Target, shikimate kinase from Bacteroidota: MASGKSWLGRNLARELGLDFYDLDAMVEEKTGKTISAIFDEEGEEKFREKEREALHSTAELDNCVIATGGGTPCFYDNMQWMNTQGITLFIDAPVELLVKRLLGNEKRPLVKGMDEQQLTRFIEEKLAERLPFYNQSHLCLQPDGHSDRHLEVLVDYLGRFI

Starting design, a nanobody (VHH): QVQLQESGGGLVQAGGSLRLSCKASGIISSFNIVTWYRQAPGKERELVALILNNGVTRTVDSVKGRFTISRDNVQNTVYLEMNNLKPEDTAVYYCNANARRIYNEYWGQGTQVTVSS

Backbone model:
């Protein structure tokens, strides 16, 4: 799902003096392939195996913020595992905001020709599949368009635990 | 509406023990993150211990091995067992709970712990 969490995660890490890792980038580094190449050549099942392996390797890391993919929590026991390793945060963006982000993203899958209503329905269906996993997170943040204020709140709250 | 009520504070001699309770009221069936903080006179409020809804706990180094946090989800109560108390543990102890939404944290009123030498 749309990408606001990498920006938020990177800036949160900077403000807290923590390292930042992007799980997709970790998979790409370990395999030497882009995510899309892994999907095309090996399929989703193989990508999810590599994703899980990369996720588990983060247990060796301290004092960091890890951004995962939107699908990451939904496979294997990943959500439950992450909940044992640290504090999990779900960015619960309104569907309208997700639609705007996806309409502006030229790298999305071949959904070219979807209008705003078709994209809204697609996002709603995807979220309905994934929400049972996302709702297991320790915390959630519902963005309301004041992204700089959201970062300040996260820094204040999460900084208490550093 | 959730309300938190701390209890179990008081005066105790060094080396003694206390058990603090943080009881929730209202409709929340469980807390996702419950935290004990303390604030000594003239100092900033500081973290003491936390417990997650899956039972994972963390205590800060200054109280590790002496303080234990635990939870009873049926009673909506979180405990802080404080053993081998030292005068530097003297503070007002506050319970904080977050039900999940990061803006929806709840604070108790605090309970005084005084450790005499």
């Amino acid at each position: 799902m749309a990408s606001g969490k990498s920006w938020l995660g990177r800036n949160l890490a900077r403000e807290l003096g923590l390292d930042f890792y992007d799980l997709d980038a970790m998979v790409e580094e370990k395999t030497g392939k882009t995510i899309s190449a892994i999907f095309d050549e090996e399929g989703e099942e193989k990508f999810r195996e590599k994703e899980r392996e990369a996720l588990h390797s983060t247990a060796e890391l301290d004092n960091c913020v890890i951004a995962t993919g939107g699908g990451t929590p939904c496979f294997y026991d990943n959500m439950q595992w992450m909940n044992t390793q640290g504090i999990t945060l779900f960015i619960d963006a309104p569907v309208e905001l997700l639609v705007k982000r996806l309409l502006g993203n030229e790298k999305r899958p071949l959904v070219k020709g979807m209008d705003e209503q078709q994209l809204t329905r697609f996002i709603e269906e995807k979220l309905a599949e994934r929400l049972p996993f996302y709702n297991q997170s320790h915390l959630c943040l519902q963005p309301d368009g004041h992204s700089d204020r959201h970062l300040e709140v996260l820094v204040d709250y999460l900084g208490r635990f550093i | 509406q959730v309300q938190l009520q701390e209890s179990g504070g008081g005066l105790v001699q060094a080396g003694g023990s206390l058990r603090l309770s943080c009881k929730a009221s209202g409709i929340i069936s469980s807390f996702n993150i419950v935290t004990w903080y303390r604030q000594a006179p003239g100092k900033e409020r500081e973290l003491v211990a936390l417990i997650l809804n899956n039972g994972v706990t963390r205590t800060v180094d200054s109280v590790k091995g002496r303080f234990t946090i635990s939870r009873d989800n049926v009673q909506n109560t979180v405990y802080l067992e404080m053993n081998n108390l030292k005068p530097e543990d003297t503070a007002v102890y506050y319970c904080n709970a977050n039900a999940r939404r990061i803006y929806n944290e709840y604070w108790g009123q605090g309970t005084q712990v005084t450790v005499s030498s």

The site on the target comprised a loop and strand from Ser137 to Gln142, nearby residues including Asn83 and Asn135, and a helical face bearing His150, Val153, Leu154, Tyr157, Arg160 and Phe161. All structures and binding outcomes here were computed, and none was measured in an assay. Residues are numbered sequentially along each chain, without an antibody scheme, and all edits were to the binder.

Step 1 changed Thr35 to Ile in CDR1 and Glu105 to Gln in CDR3, and predicted affinity fell sharply. Thr35 had only grazed the target's Phe161, while Glu105 had formed a salt bridge with its Arg160. Neutral glutamine cannot supply that charge, a possible cause, but the variant could not be placed reliably.

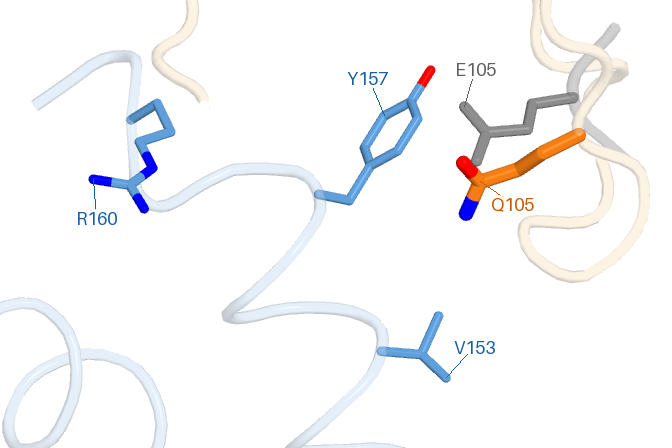
Glu105 to Gln near the target's Val153, Tyr157 and Arg160, with old side chains gray, new ones orange and target residues blue. Only one of the repeated predictions is pictured each time, with dashes for its possible hydrogen bonds; the text follows the consensus of the predictions, so the two can differ.

Step 2 changed Ile33 to Gln in CDR1, with Asn98 to Phe and Arg101 to Lys in CDR3. The predicted grip was far looser, again with no dependable pose. Ile33 and Asn98 had rested on the target's Leu139, and Arg101 had hydrogen-bonded to its Gln142. Polar glutamine or bulky phenylalanine may have fitted poorly against the leucine.

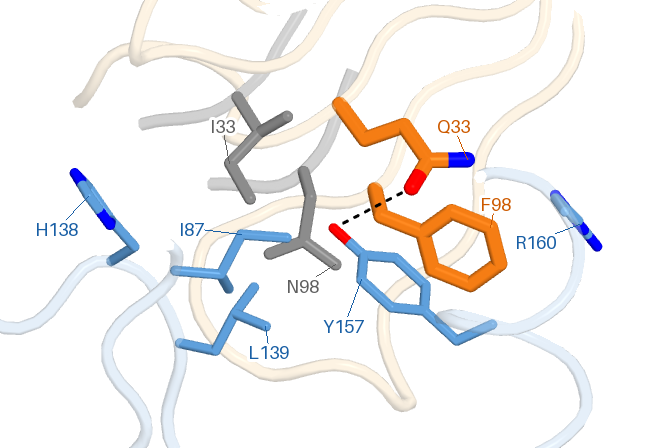
Ile33 to Gln and Asn98 to Phe near the target's His138, Leu139 and Tyr157.

Step 3 changed Leu50 to Phe in CDR2 and Tyr103 to Ser in CDR3, and the sequence was predicted to bind more tightly. Phe50 kept leucine's contact with the target's Phe161, which the binder's Ile33 now also reached. Ser103 gave up tyrosine's packing on the target's Leu141, His150 and Val153, so the aromatic pairing at position 50 was the likelier benefit. Both edits were carried forward.

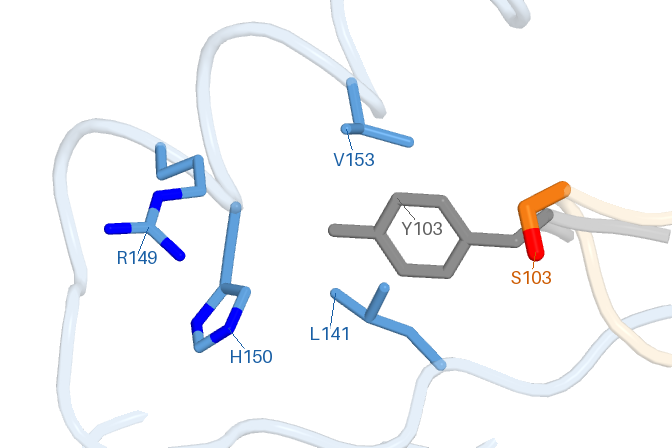
Tyr103 to Ser near the target's Leu141, His150 and Val153.

Step 4 changed Asn98 to Ile, Arg101 to Tyr and Ser103 to Tyr, which enhanced predicted binding. Ile98 laid a nonpolar side chain across the target's Leu139 and Tyr157, where asparagine had by then reached only Leu139. Tyr101 lay against the target's Gln142 without arginine's hydrogen bond, and Tyr103 recovered its packing and a hydrogen bond to the target's His150. Their separate contributions were unknown, and this became the best design so far.

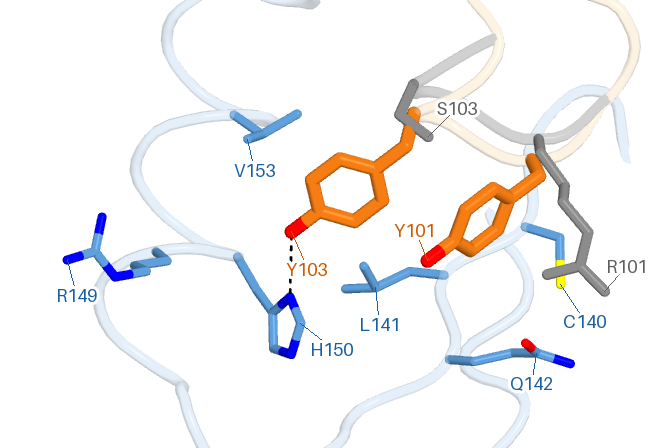
Arg101 to Tyr and Ser103 to Tyr near the target's Leu141, Gln142, His150 and Val153.

Step 5 changed Arg100 to Leu and Tyr103 to Trp in CDR3, and computed affinity dropped steeply. Arginine's side chain had hydrogen-bonded to the target's backbone at Tyr134, Asn135 and Ser137, which leucine cannot do. Trp103 still met the target's Leu141 and Val153 but lost His150. Either polar loss could have mattered.

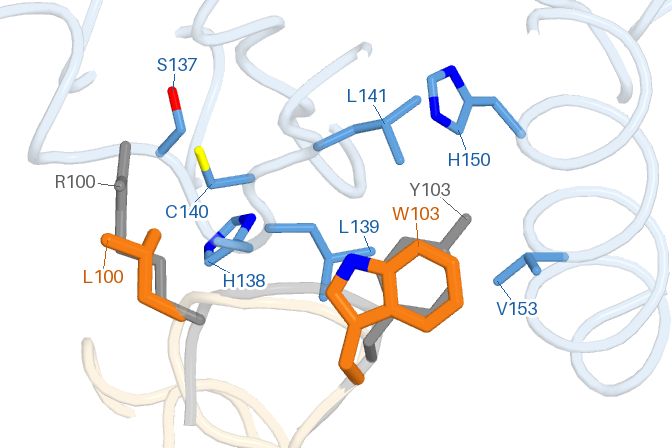
Arg100 to Leu and Tyr103 to Trp near the target's Ser137, Cys140, Leu141 and His150.

Step 6 changed Leu52 to Gln in CDR2, Ile98 to Val and Glu105 to Tyr. The modelled grip was much looser. Leu52 had leaned on the target's His138 and Ile98 on its Leu139 and Tyr157. As in step 1, the charge facing the target's Arg160 was removed, but no trustworthy pose emerged to show the cause.

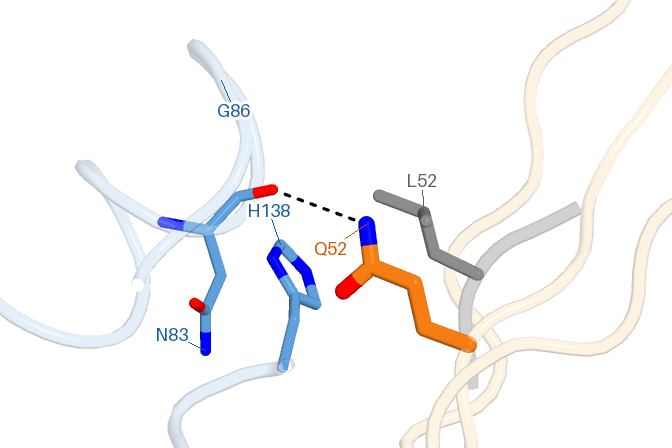
Leu52 to Gln near the target's Asn83, Gly86 and His138.

Step 7 changed Phe50 to Glu and Ile98 to Arg, and the sequence was predicted to bind far more loosely. The pose shifted, with Glu50 leaving the target's Phe161 for its Arg160. Arg98 paired with the target's Asp156 but also lay near the like charge of Arg160. The new salt bridges apparently did not make up for the disrupted nonpolar packing.

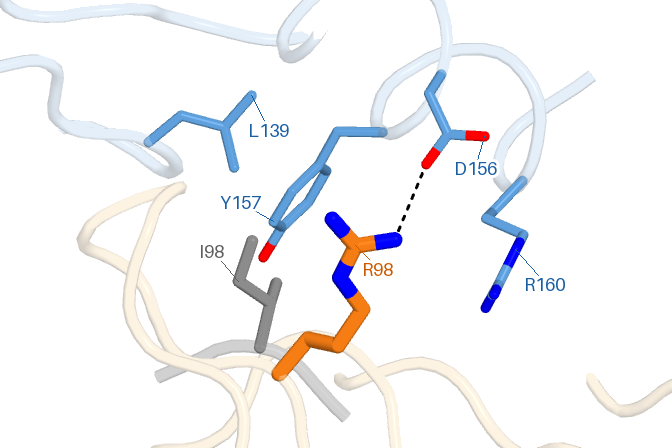
Ile98 to Arg near the target's Leu139, Asp156, Tyr157 and Arg160.

Step 8 changed Phe50 to Leu, Val56 to Arg in CDR2 and Ile98 to Asn, which greatly reduced predicted binding. Arg56 gained a hydrogen bond to the backbone of the target's Thr84, and Leu50 still met its Phe161. However, Asn98 lost the target's Leu139, and the binder's Ile33 lost Tyr157 and Phe161, suggesting a loosened hydrophobic cluster.

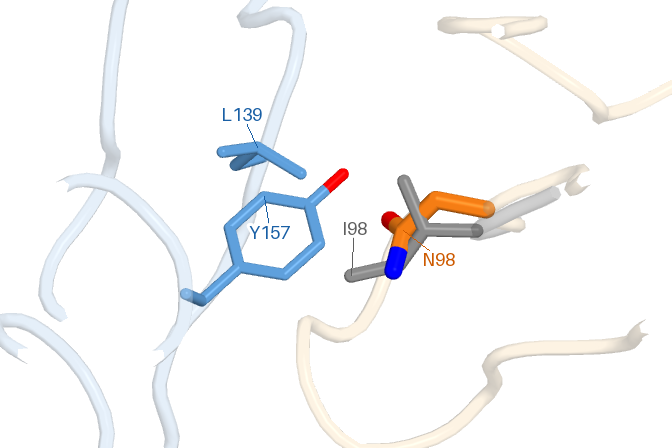
Ile98 to Asn near the target's Leu139 and Tyr157.

Step 9 changed Ile33 to Val, Ile98 to Val and Tyr103 to Ser, and predicted affinity decreased. Val98 kept isoleucine's partners, but the shorter Val33 no longer reached the target's Ile87, His138 or Tyr157, and Ser103 made no lasting contact. The smaller side chains probably covered too little of the surface.

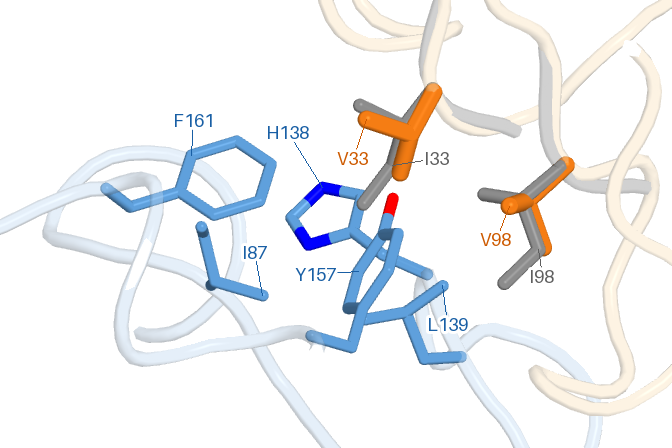
Ile33 to Val and Ile98 to Val near the target's Ile87, Leu139, Tyr157 and Phe161.

Step 10 changed Phe50 to Leu, Tyr101 to Asn and Tyr103 to Leu, and the computed grip was far looser. The edits removed the rings that had faced the target's Phe161, Gln142 and His150, respectively. Without a reliable pose, the loss could not be traced to any one.

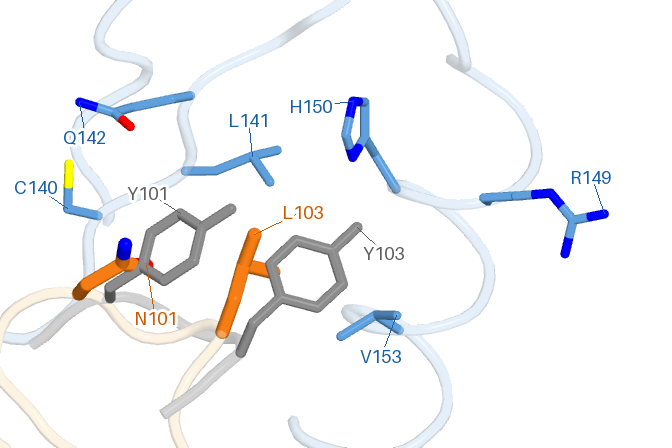
Tyr101 to Asn and Tyr103 to Leu, laid onto the earlier design's pose, near the target's Gln142, His150 and Val153.

Step 11 changed Asn32 to Gly in CDR1, Leu52 to Pro and Ile98 to Pro. The sequence was predicted to bind about as tightly, and the edits were not kept. Both prolines preserved their predecessors' packing, as their nonpolar rings allow. Gly32 lost the hydrogen bonds to the target's backbone at Ser137 and His138, perhaps offset by a new bond from the binder's Asn54 to His138.

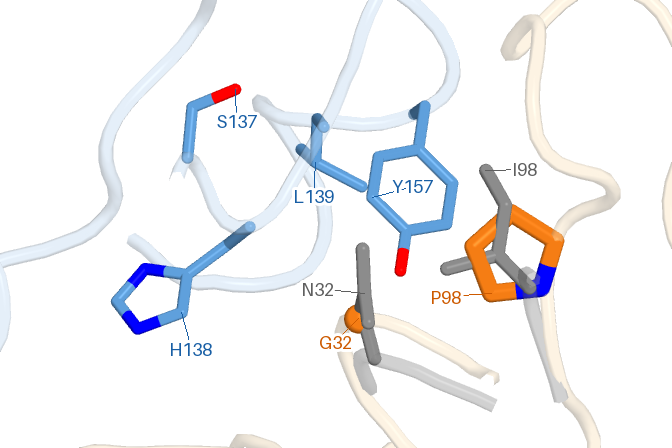
Asn32 to Gly and Ile98 to Pro near the target's Ser137, His138, Leu139 and Tyr157.

Step 12 changed Asn32 to His, Phe50 to Tyr and Asn96 to Asp in CDR3, which did little to predicted binding. His32 reproduced asparagine's hydrogen bonds, Tyr50 stayed on the target's Phe161, and Asp96 remained at the fringe of the interface. The chemistry was largely conserved, and the step 4 design was retained.

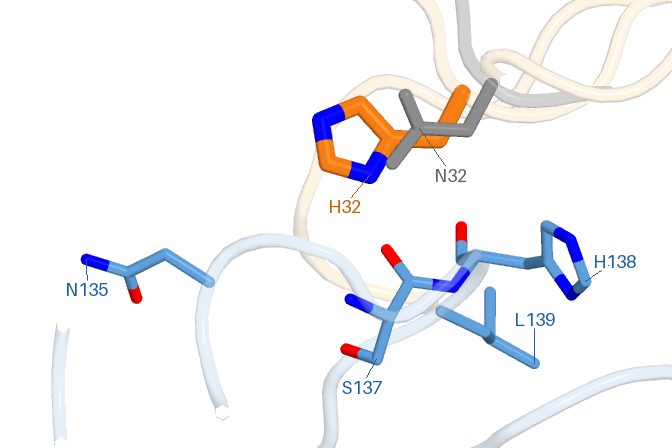
Asn32 to His near the target's Ser137 and His138.

Step 13 changed Arg100 to Lys and Ile102 to Arg in CDR3, and modelled affinity declined. Lysine kept only part of arginine's hydrogen bonding. Ile102 had nestled among the target's Leu139, Leu141, Val153, Leu154 and Tyr157 while pairing backbones with its Cys140. Arg102 held none of these contacts, probably because a charge suited that nonpolar patch poorly.

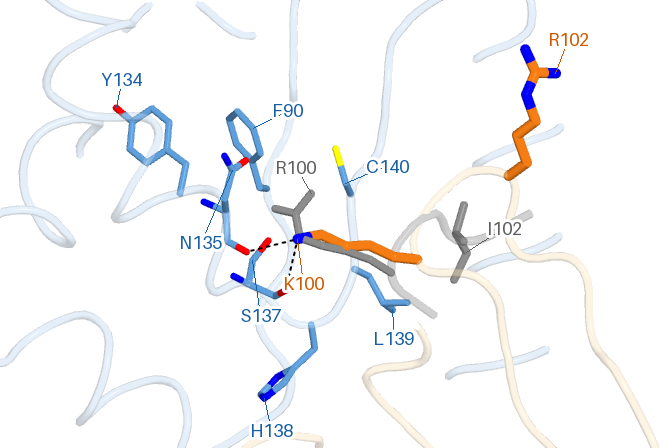
Arg100 to Lys and Ile102 to Arg near the target's Asn135, Ser137, Leu139 and Cys140.

Step 14 changed Asn96 to Tyr and Tyr101 to Thr. The predicted grip was much looser, with no credible pose. Asn96 had only brushed the target's Tyr157 and Arg160, and Tyr101 had covered its Gln142. Crowding at the former position or lost packing at the latter was possible, but neither could be confirmed.

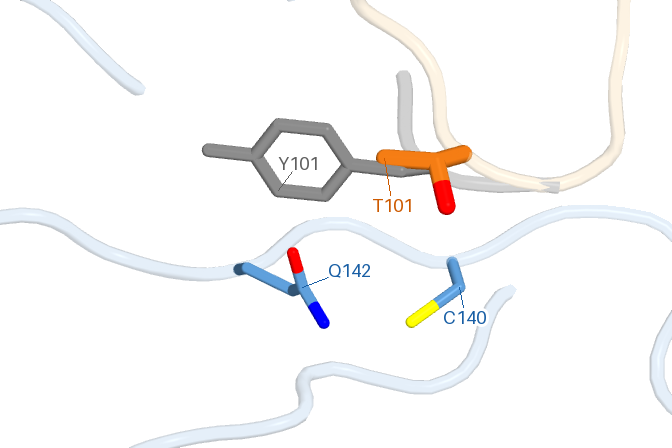
Tyr101 to Thr near the target's Cys140 and Gln142.

Step 15 changed Arg100 to His and Tyr103 to Val, and the sequence was predicted to bind more loosely. His100 kept the backbone pairing with the target's Cys140 but none of arginine's side-chain hydrogen bonds, and Val103 fell out of steady contact. Both were probably too short to reach the former partners fully.

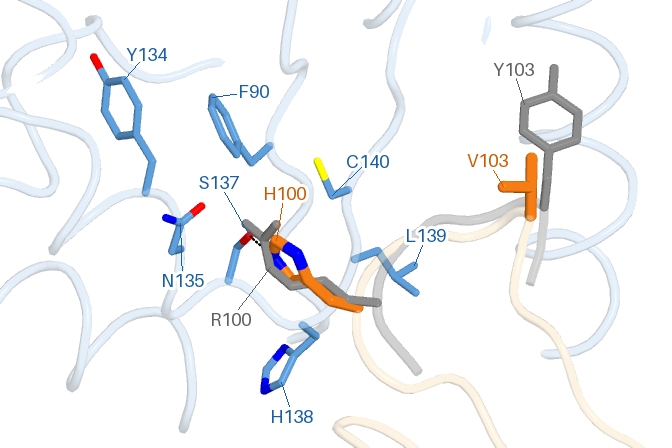
Arg100 to His and Tyr103 to Val near the target's Tyr134, Asn135, Ser137 and Cys140.

Step 16 changed Asn53 to Ser and Gly55 to Asp in CDR2, which enhanced predicted binding, and both edits were kept. Position 53 only skimmed the target's His138 and position 55 made no stable contact, before or after, so direct contacts did not explain the gain. Between them, Asn54 gained packing on the target's Asn83 and a hydrogen bond to His138, possibly through a subtly reshaped loop.

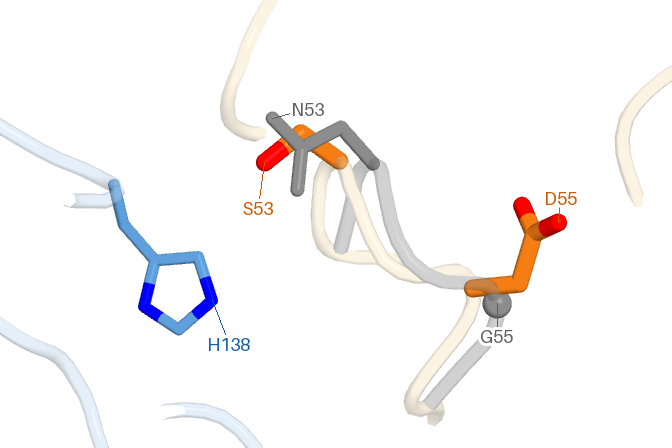
Asn53 to Ser and Gly55 to Asp near the target's His138.

The step 16 design was the best overall, with a confidently modelled interface and far stronger predicted binding than the start. Its net edits were Leu50 to Phe, Asn53 to Ser, Gly55 to Asp, Asn98 to Ile and Arg101 to Tyr.

Final design: QVQLQESGGGLVQAGGSLRLSCKASGIISSFNIVTWYRQAPGKERELVAFILSNDVTRTVDSVKGRFTISRDNVQNTVYLEMNNLKPEDTAVYYCNAIARYIYNEYWGQGTQVTVSS

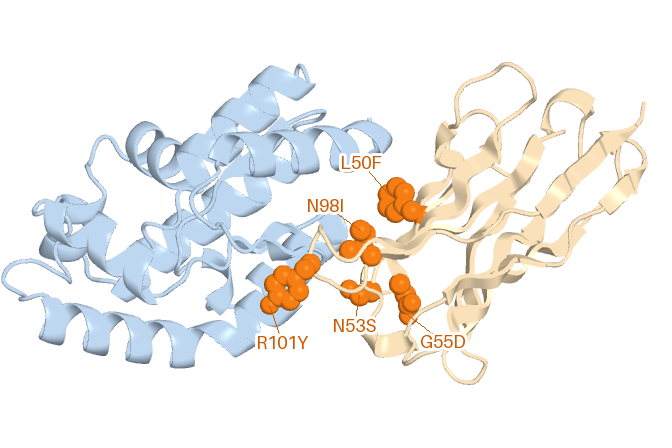
The final complex, with the target pale blue, the binder pale orange and side chains that differ from the start as orange spheres.

Because every step combined edits, preferences at single positions remained inferences. The predictions favored nonpolar side chains over the target's Leu139, Val153, Leu154, Tyr157 and Phe161: isoleucine at binder positions 33, 98 and 102, and an aromatic ring at 50. They also favored Arg100 for hydrogen bonds to the target's loop around Ser137, backbone pairing of positions 100 and 102 with its Cys140, Tyr101 against its Gln142, Tyr103 against its His150, and Glu105 opposite its Arg160. Binder positions 32 and 52 appeared more flexible, and proline was tolerated at 98 in one combination. The predictions argued against putting charges into the hydrophobic cluster, shortening Ile33, replacing Arg100 or Tyr101 with smaller residues, and removing the charge at 105.